Q: The target is riboflavin kinase from Caldisphaera: MCKKTFKAKVFSGKNEGEFFVSLYSKNIKNKLGFIPYPGTLNAKLISDVEEFNQCLLKSKMIIIDPPNIPNTKFGRVYAYPILIFNSLNSYILRPEITIYNKEVIEIISDKKLRDLLNINDGSIIEINILIE

The starting minibinder is: NKLKLKSKEEAEEFYDLIASFYQRGLILVKYIKEETGNEKLAEELYDIVMKVLKKLYELYKENMKKLQ

A: All structures and binding outcomes here are computed predictions, not measurements.

Q: Does the binder's Y22I mutant show enhanced predicted affinity over the start?

A: No, greatly diminished. Y22, on the first helix, lies against target F19, L23 and F74, whereas isoleucine reaches only target F20. The broad ring probably bridges a hydrophobic patch that isoleucine cannot span.

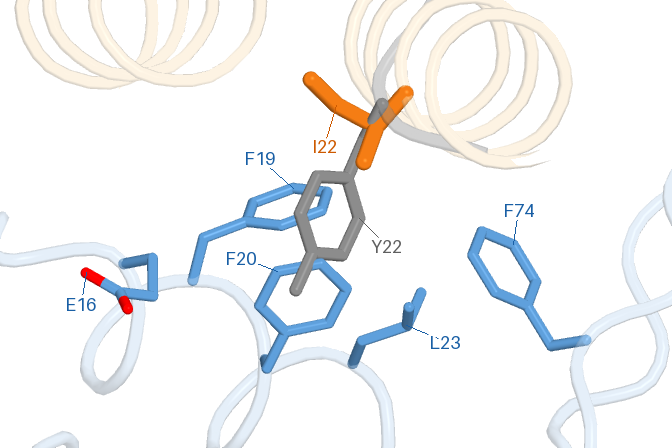
Y22I with target E16, F19, F20, L23 and F74, showing the old side chain gray, the new orange and the target blue. Each close-up shows one of several predicted models, with close polar atoms joined by dashes; the text follows the consensus of the predictions, so the two can differ.

Q: Does M50F hold onto the target as well as before?

A: No, it is predicted to hold less well. On the second helix, M50 rests against target K14 and E16, but phenylalanine meets target N15 instead. Flexible methionine may fit these surroundings more easily.

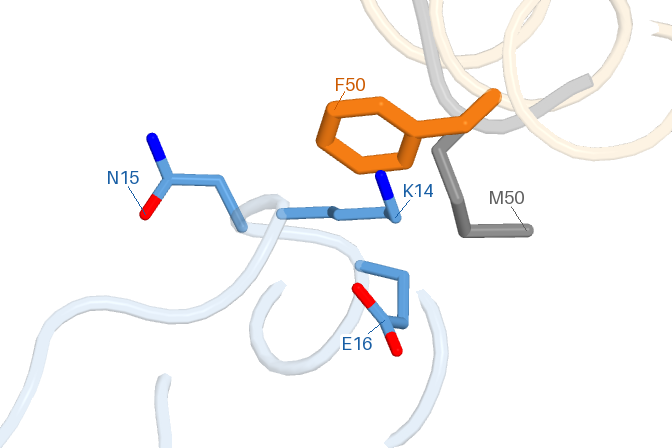
M50F with target K14, N15 and E16.

Q: How's predicted binding affected by K30Y, D47Y and L53Y?

A: Very negatively. Originally, K30 touches target I97 and I99, D47 forms a salt bridge with target K14, and L53 meets target F19. The mutant cannot be placed reliably, and no single tyrosine can be blamed.

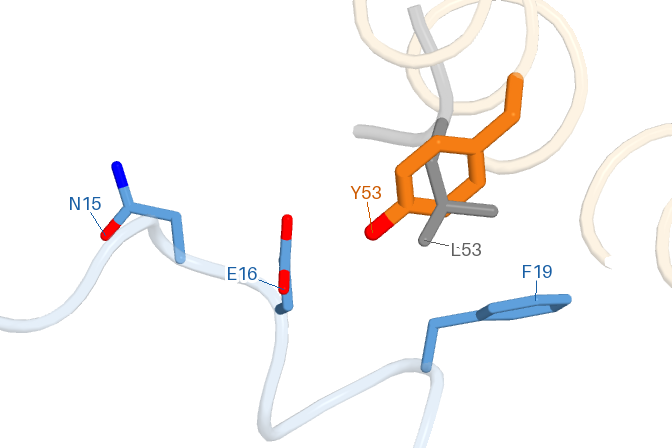
L53Y with target N15, E16 and F19.

Q: Gain, loss or no change from Y46K?

A: A predicted loss. Y46, on the second helix, hydrogen-bonds to target E16, while lysine only grazes target I99. Binder A19, K30 and K33 also lose contacts. A positive charge may be unwelcome near target K14.

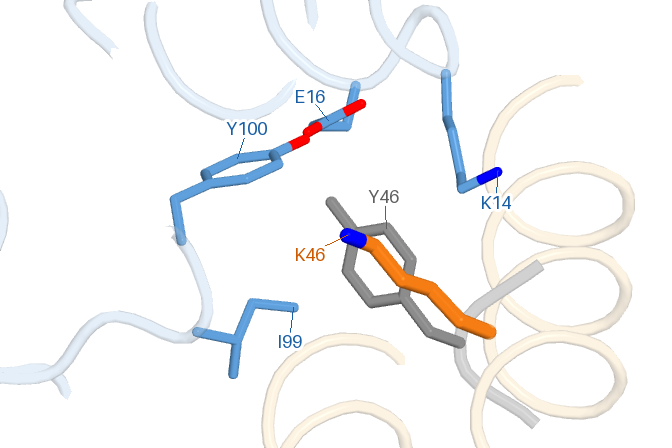
Y46K with target K14, E16, I99 and Y100.

Q: Do Q23L, K33V and E58M enhance predicted affinity?

A: No, they diminish it. Binder Q23 and K33 hydrogen-bond to the target backbone at K73 and I99, respectively, which hydrophobic side chains cannot do. The leucine touches target L23 and F74, and the valine target Y100. M58 removes a like charge near target E18 but finds no stable partner. The lost bonds may matter, though the effects cannot be separated.

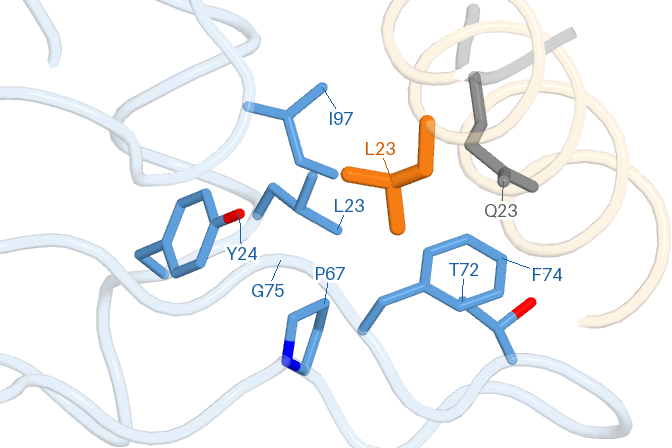
Binder Q23L with target L23, T72, F74 and I97.

Q: Does Y22R hold on as well as the incumbent?

A: No, far less well in the prediction, with no dependable placement. Both replacements of Y22 fare badly, suggesting that target F19, L23 and F74 favor an aromatic ring here.

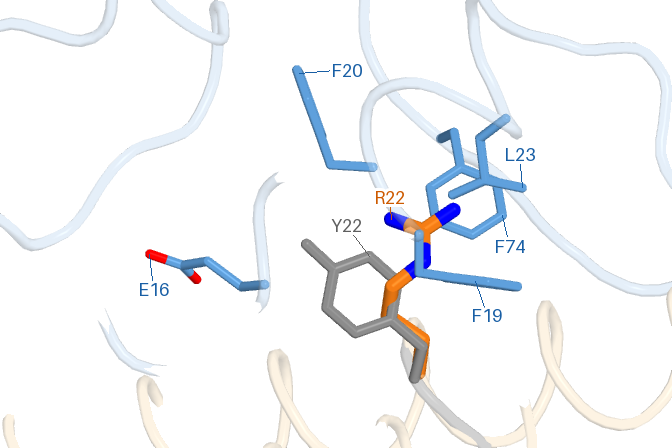
Y22R laid onto the earlier design's pose, with target F19, L23 and F74.

Q: How's predicted binding affected by Y46F?

A: It isn't, really, so the start remains the incumbent. Removing the hydroxyl trades the hydrogen bond to target E16 for packing against target K14 and I99. That bond appears replaceable.

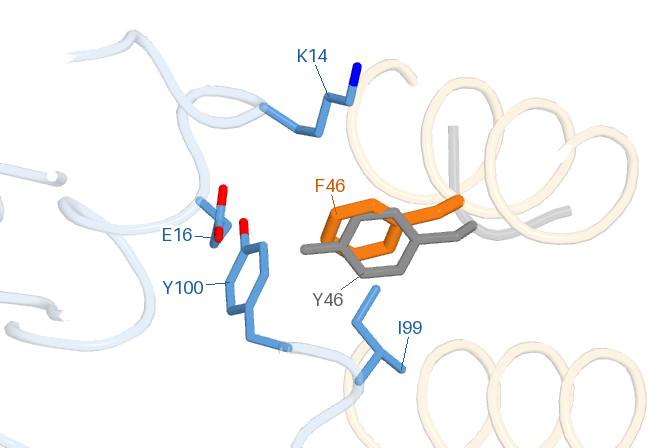
Y46F with target K14, E16, I99 and Y100.

Q: Gain, loss or no change from Y46A?

A: A predicted gain, making this mutant the incumbent. Alanine gives up the bond to target E16 and touches target K14. Binder D16, Y22 and L26 gain contacts with target P70, E16 and I99, respectively, although K30 leaves target I97 and K33 loses its bond to target I99. The smaller side chain may let the helices settle more favorably.

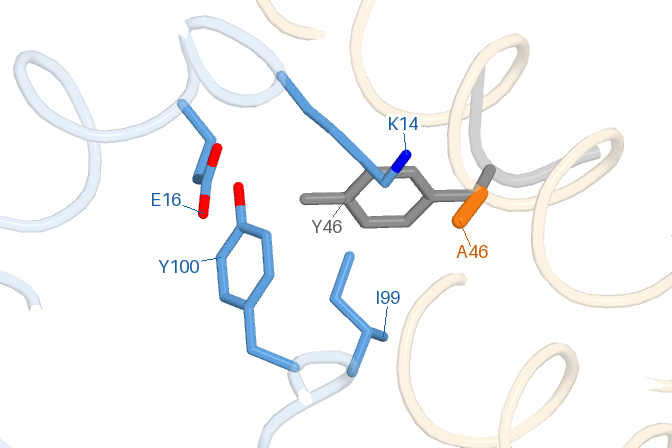
Y46A with target K14, E16, I99 and Y100.

Q: With Y46A carried forward, does S20N enhance predicted affinity?

A: No, it is comparable, and the substitution is not kept. S20, on the first helix, skims target N71 and T72. Asparagine packs against both and hydrogen-bonds to the backbone of target P70. Binder D16 loses contact with that proline, perhaps offsetting the benefit.

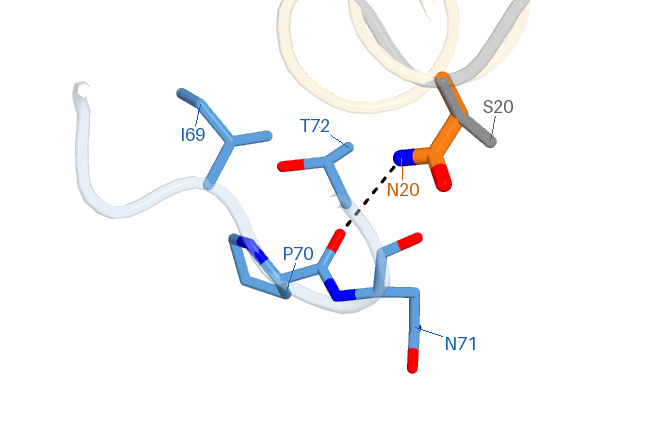
S20N with target I69, P70, N71 and T72.

Q: Does M50Y hold on as well as the incumbent?

A: No, its predicted hold is weaker. Tyrosine keeps methionine's contacts with target K14 and E16 and adds target I99, but binder D16 and Y22 lose their recently gained contacts. The bulky ring may shift the first helix.

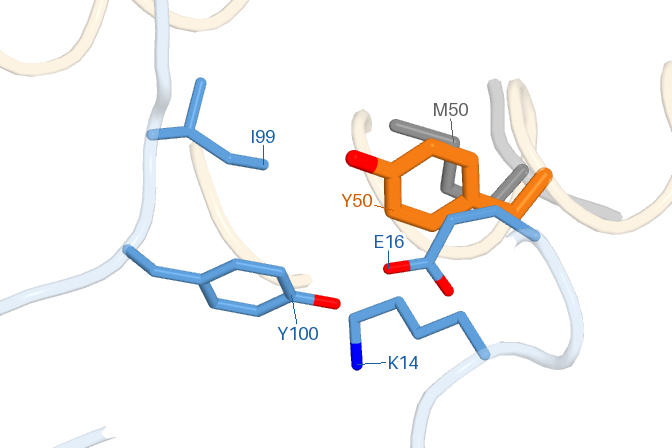
M50Y with target K14, E16, I99 and Y100.

Q: How's predicted binding affected by K8F, E43D and E62A?

A: Hardly at all, so the incumbent stays. Binder positions 8 and 62 have no lasting target contact before or after. At 43, on the second helix, the shorter acid preserves the salt bridge to target K14.

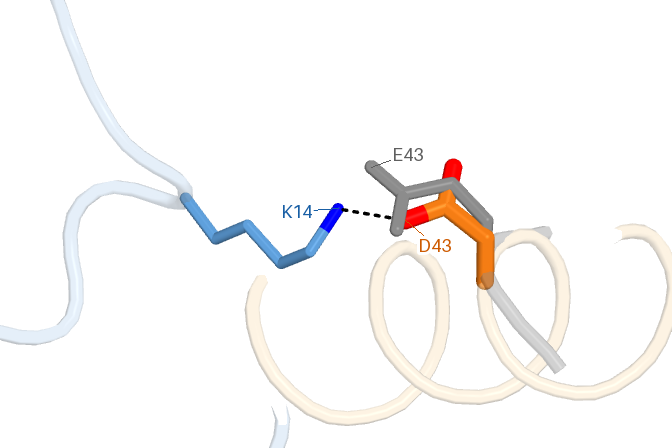
E43D with target K14.

Q: Gain, loss or no change from K54L?

A: No predicted change, and K54 stays. Leucine, on the second helix, sits against target N15, which lysine only brushes. However, binder Y22 and L53 lose contact with target E16, so the effects may cancel.

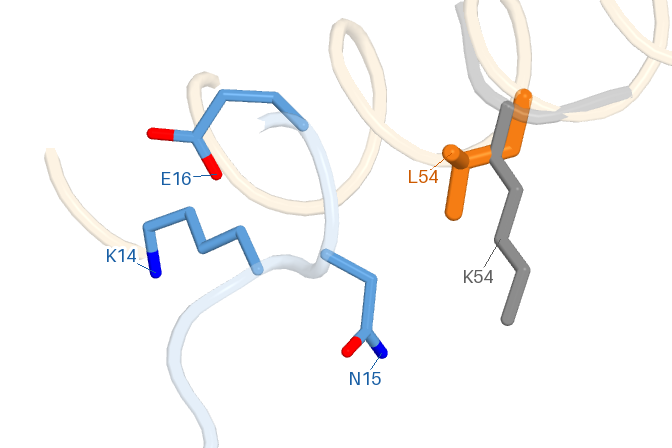
K54L with target K14, N15 and E16.

Q: Do S20A, E43D and M50F enhance predicted affinity?

A: No, it is comparable, and none is kept. A20 grazes target T72, D43 retains the salt bridge, and F50 touches target K14, E16 and I99, while binder Q23 loses its backbone bond. M50F alone weakens the starting design's predicted binding, so its tolerance here may reflect room left by Y46A or help from the accompanying substitutions.

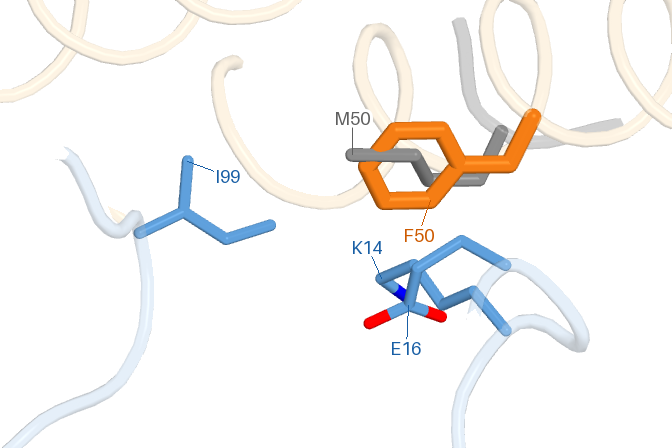
M50F with target K14, E16 and I99.

Q: With D16I, K33S and M50L, does the binder hold on as well?

A: No, it is modelled as holding less well. I16 still meets target I69 and P70, and L50 still meets target K14 and E16. But short serine loses the hydrogen bond that the incumbent's K33 makes to target N101, and binder E43 and A46 lose target K14. Any of these losses could contribute.

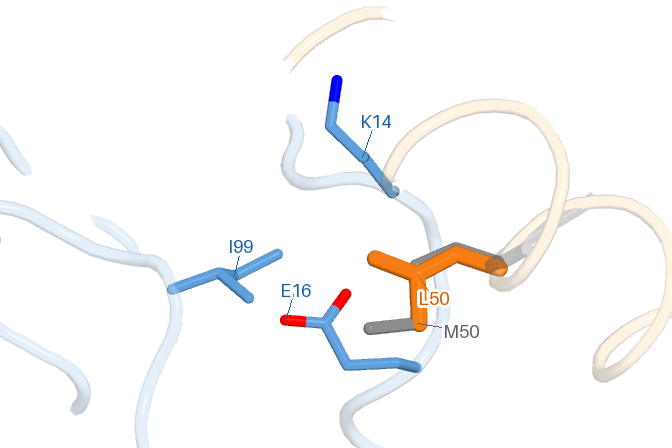
M50L with target K14, E16 and I99.

Q: How's predicted binding affected by I18Y?

A: Very negatively. I18, on the first helix, leans on target F19, and the mutant has no trustworthy bound arrangement. Tyrosine may be too large for that space, though there are no new contacts to confirm it.

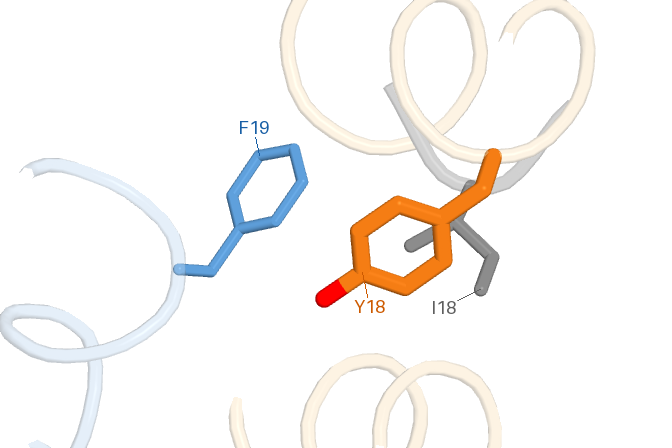
I18Y with target F19.

Q: Gain, loss or no change from A19I, Y22V and K33T?

A: A large predicted loss. In the incumbent, A19 nestles against target I69 and F74, Y22 covers the hydrophobic patch, and K33 bonds to target N101. The mutant's placement is uncertain. Losing the Y22 ring fits the earlier results, but crowding at binder position 19 or shortening position 33 could also matter.

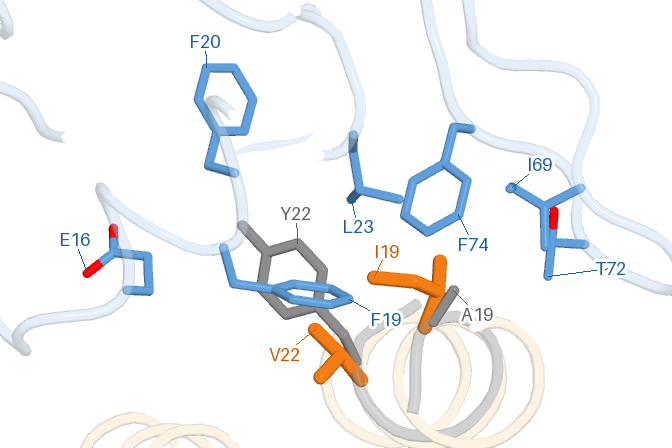
A19I and Y22V laid onto the earlier design's pose, with target F19, L23, I69 and F74.

Q: Do Y15I, L26V and A46W enhance predicted affinity?

A: No, it is greatly diminished. Y15, on the first helix, packs against target F19 and L23 and hydrogen-bonds to target S22 and the L23 backbone. Isoleucine makes neither bond and meets target I69 and F74 instead. V26 touches target I97 through I99, and W46 target K14, E16 and I99. Those broader contacts apparently cannot compensate, and the bulk at 46 may itself be harmful.

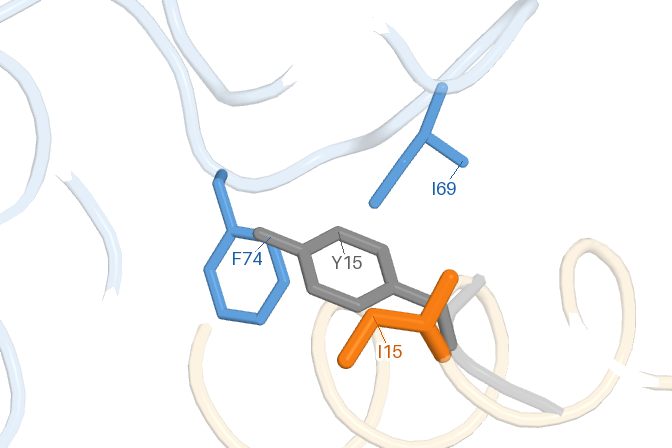
Y15I, with the old binder laid onto the new pose, beside target I69 and F74.

Q: With D16Y, K30L and E58D, does the binder still hold on as well?

A: Yes, and it is predicted to hold even better, becoming the incumbent. Y16 keeps aspartate's partners, target I69 and P70, whose nonpolar surfaces plausibly suit a ring better. L30 packs against target T98 and I99, where lysine only skims T98. D58 still puts a negative charge near target E18. Binder Y22 loses target E16 and Q23 loses its backbone bond. No substitution can be credited alone.

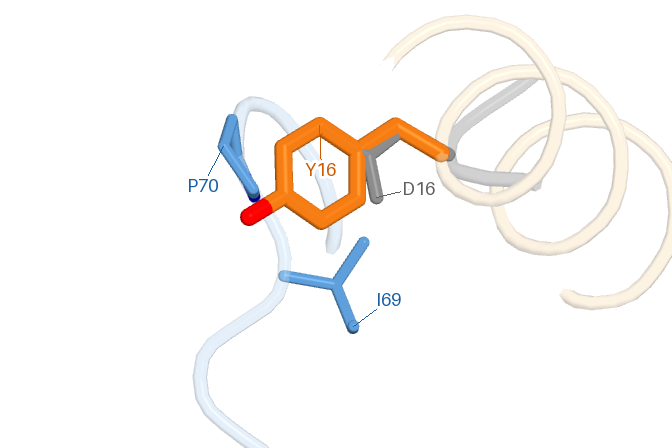
D16Y with target I69 and P70.

Q: Which design comes out best overall?

A: The predictions favor the one carrying D16Y, K30L, Y46A and E58D, whose modelled interface is confident: NKLKLKSKEEAEEFYYLIASFYQRGLILVLYIKEETGNEKLAEELADIVMKVLKKLYDLYKENMKKLQ

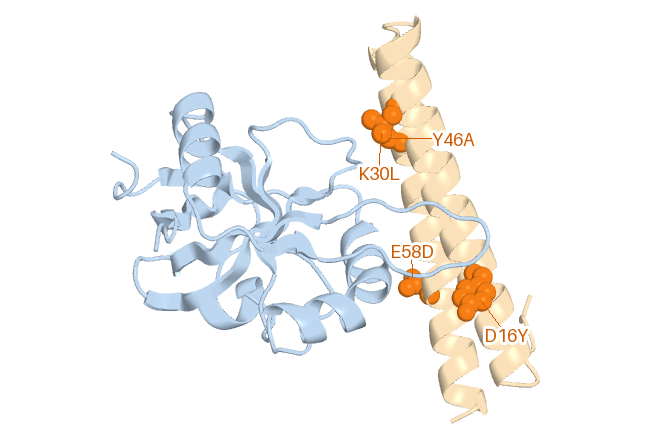
The final complex, with the target pale blue, the binder pale orange and side chains that differ from the start as orange spheres.

Q: What does this target want from a binder?

A: The predictions favor a first helix that covers target F19, L23 and F74, using an aromatic Y22, compact I18 and small A19, with Y15 adding both packing and hydrogen bonds. Single substitutions support this at 18 and 22, while 15 and 19 change only in combinations. Toward the edges, Y16 and L30 offer nonpolar surface to the target's loops, and R24 and K33 supply hydrogen bonds.

On the second helix, they favor alanine at 46 and flexible methionine at 50. Acids at 43 and 47 pair with target K14, and K61 pairs with target E18.

They argue against removing the ring at 22, or placing tyrosine at 18, lysine at 46 or tyrosine at 50. Phenylalanine at 50 depends on its surroundings. Extra local contact, as at 20 or 54, brings no predicted gain when contacts elsewhere slip away.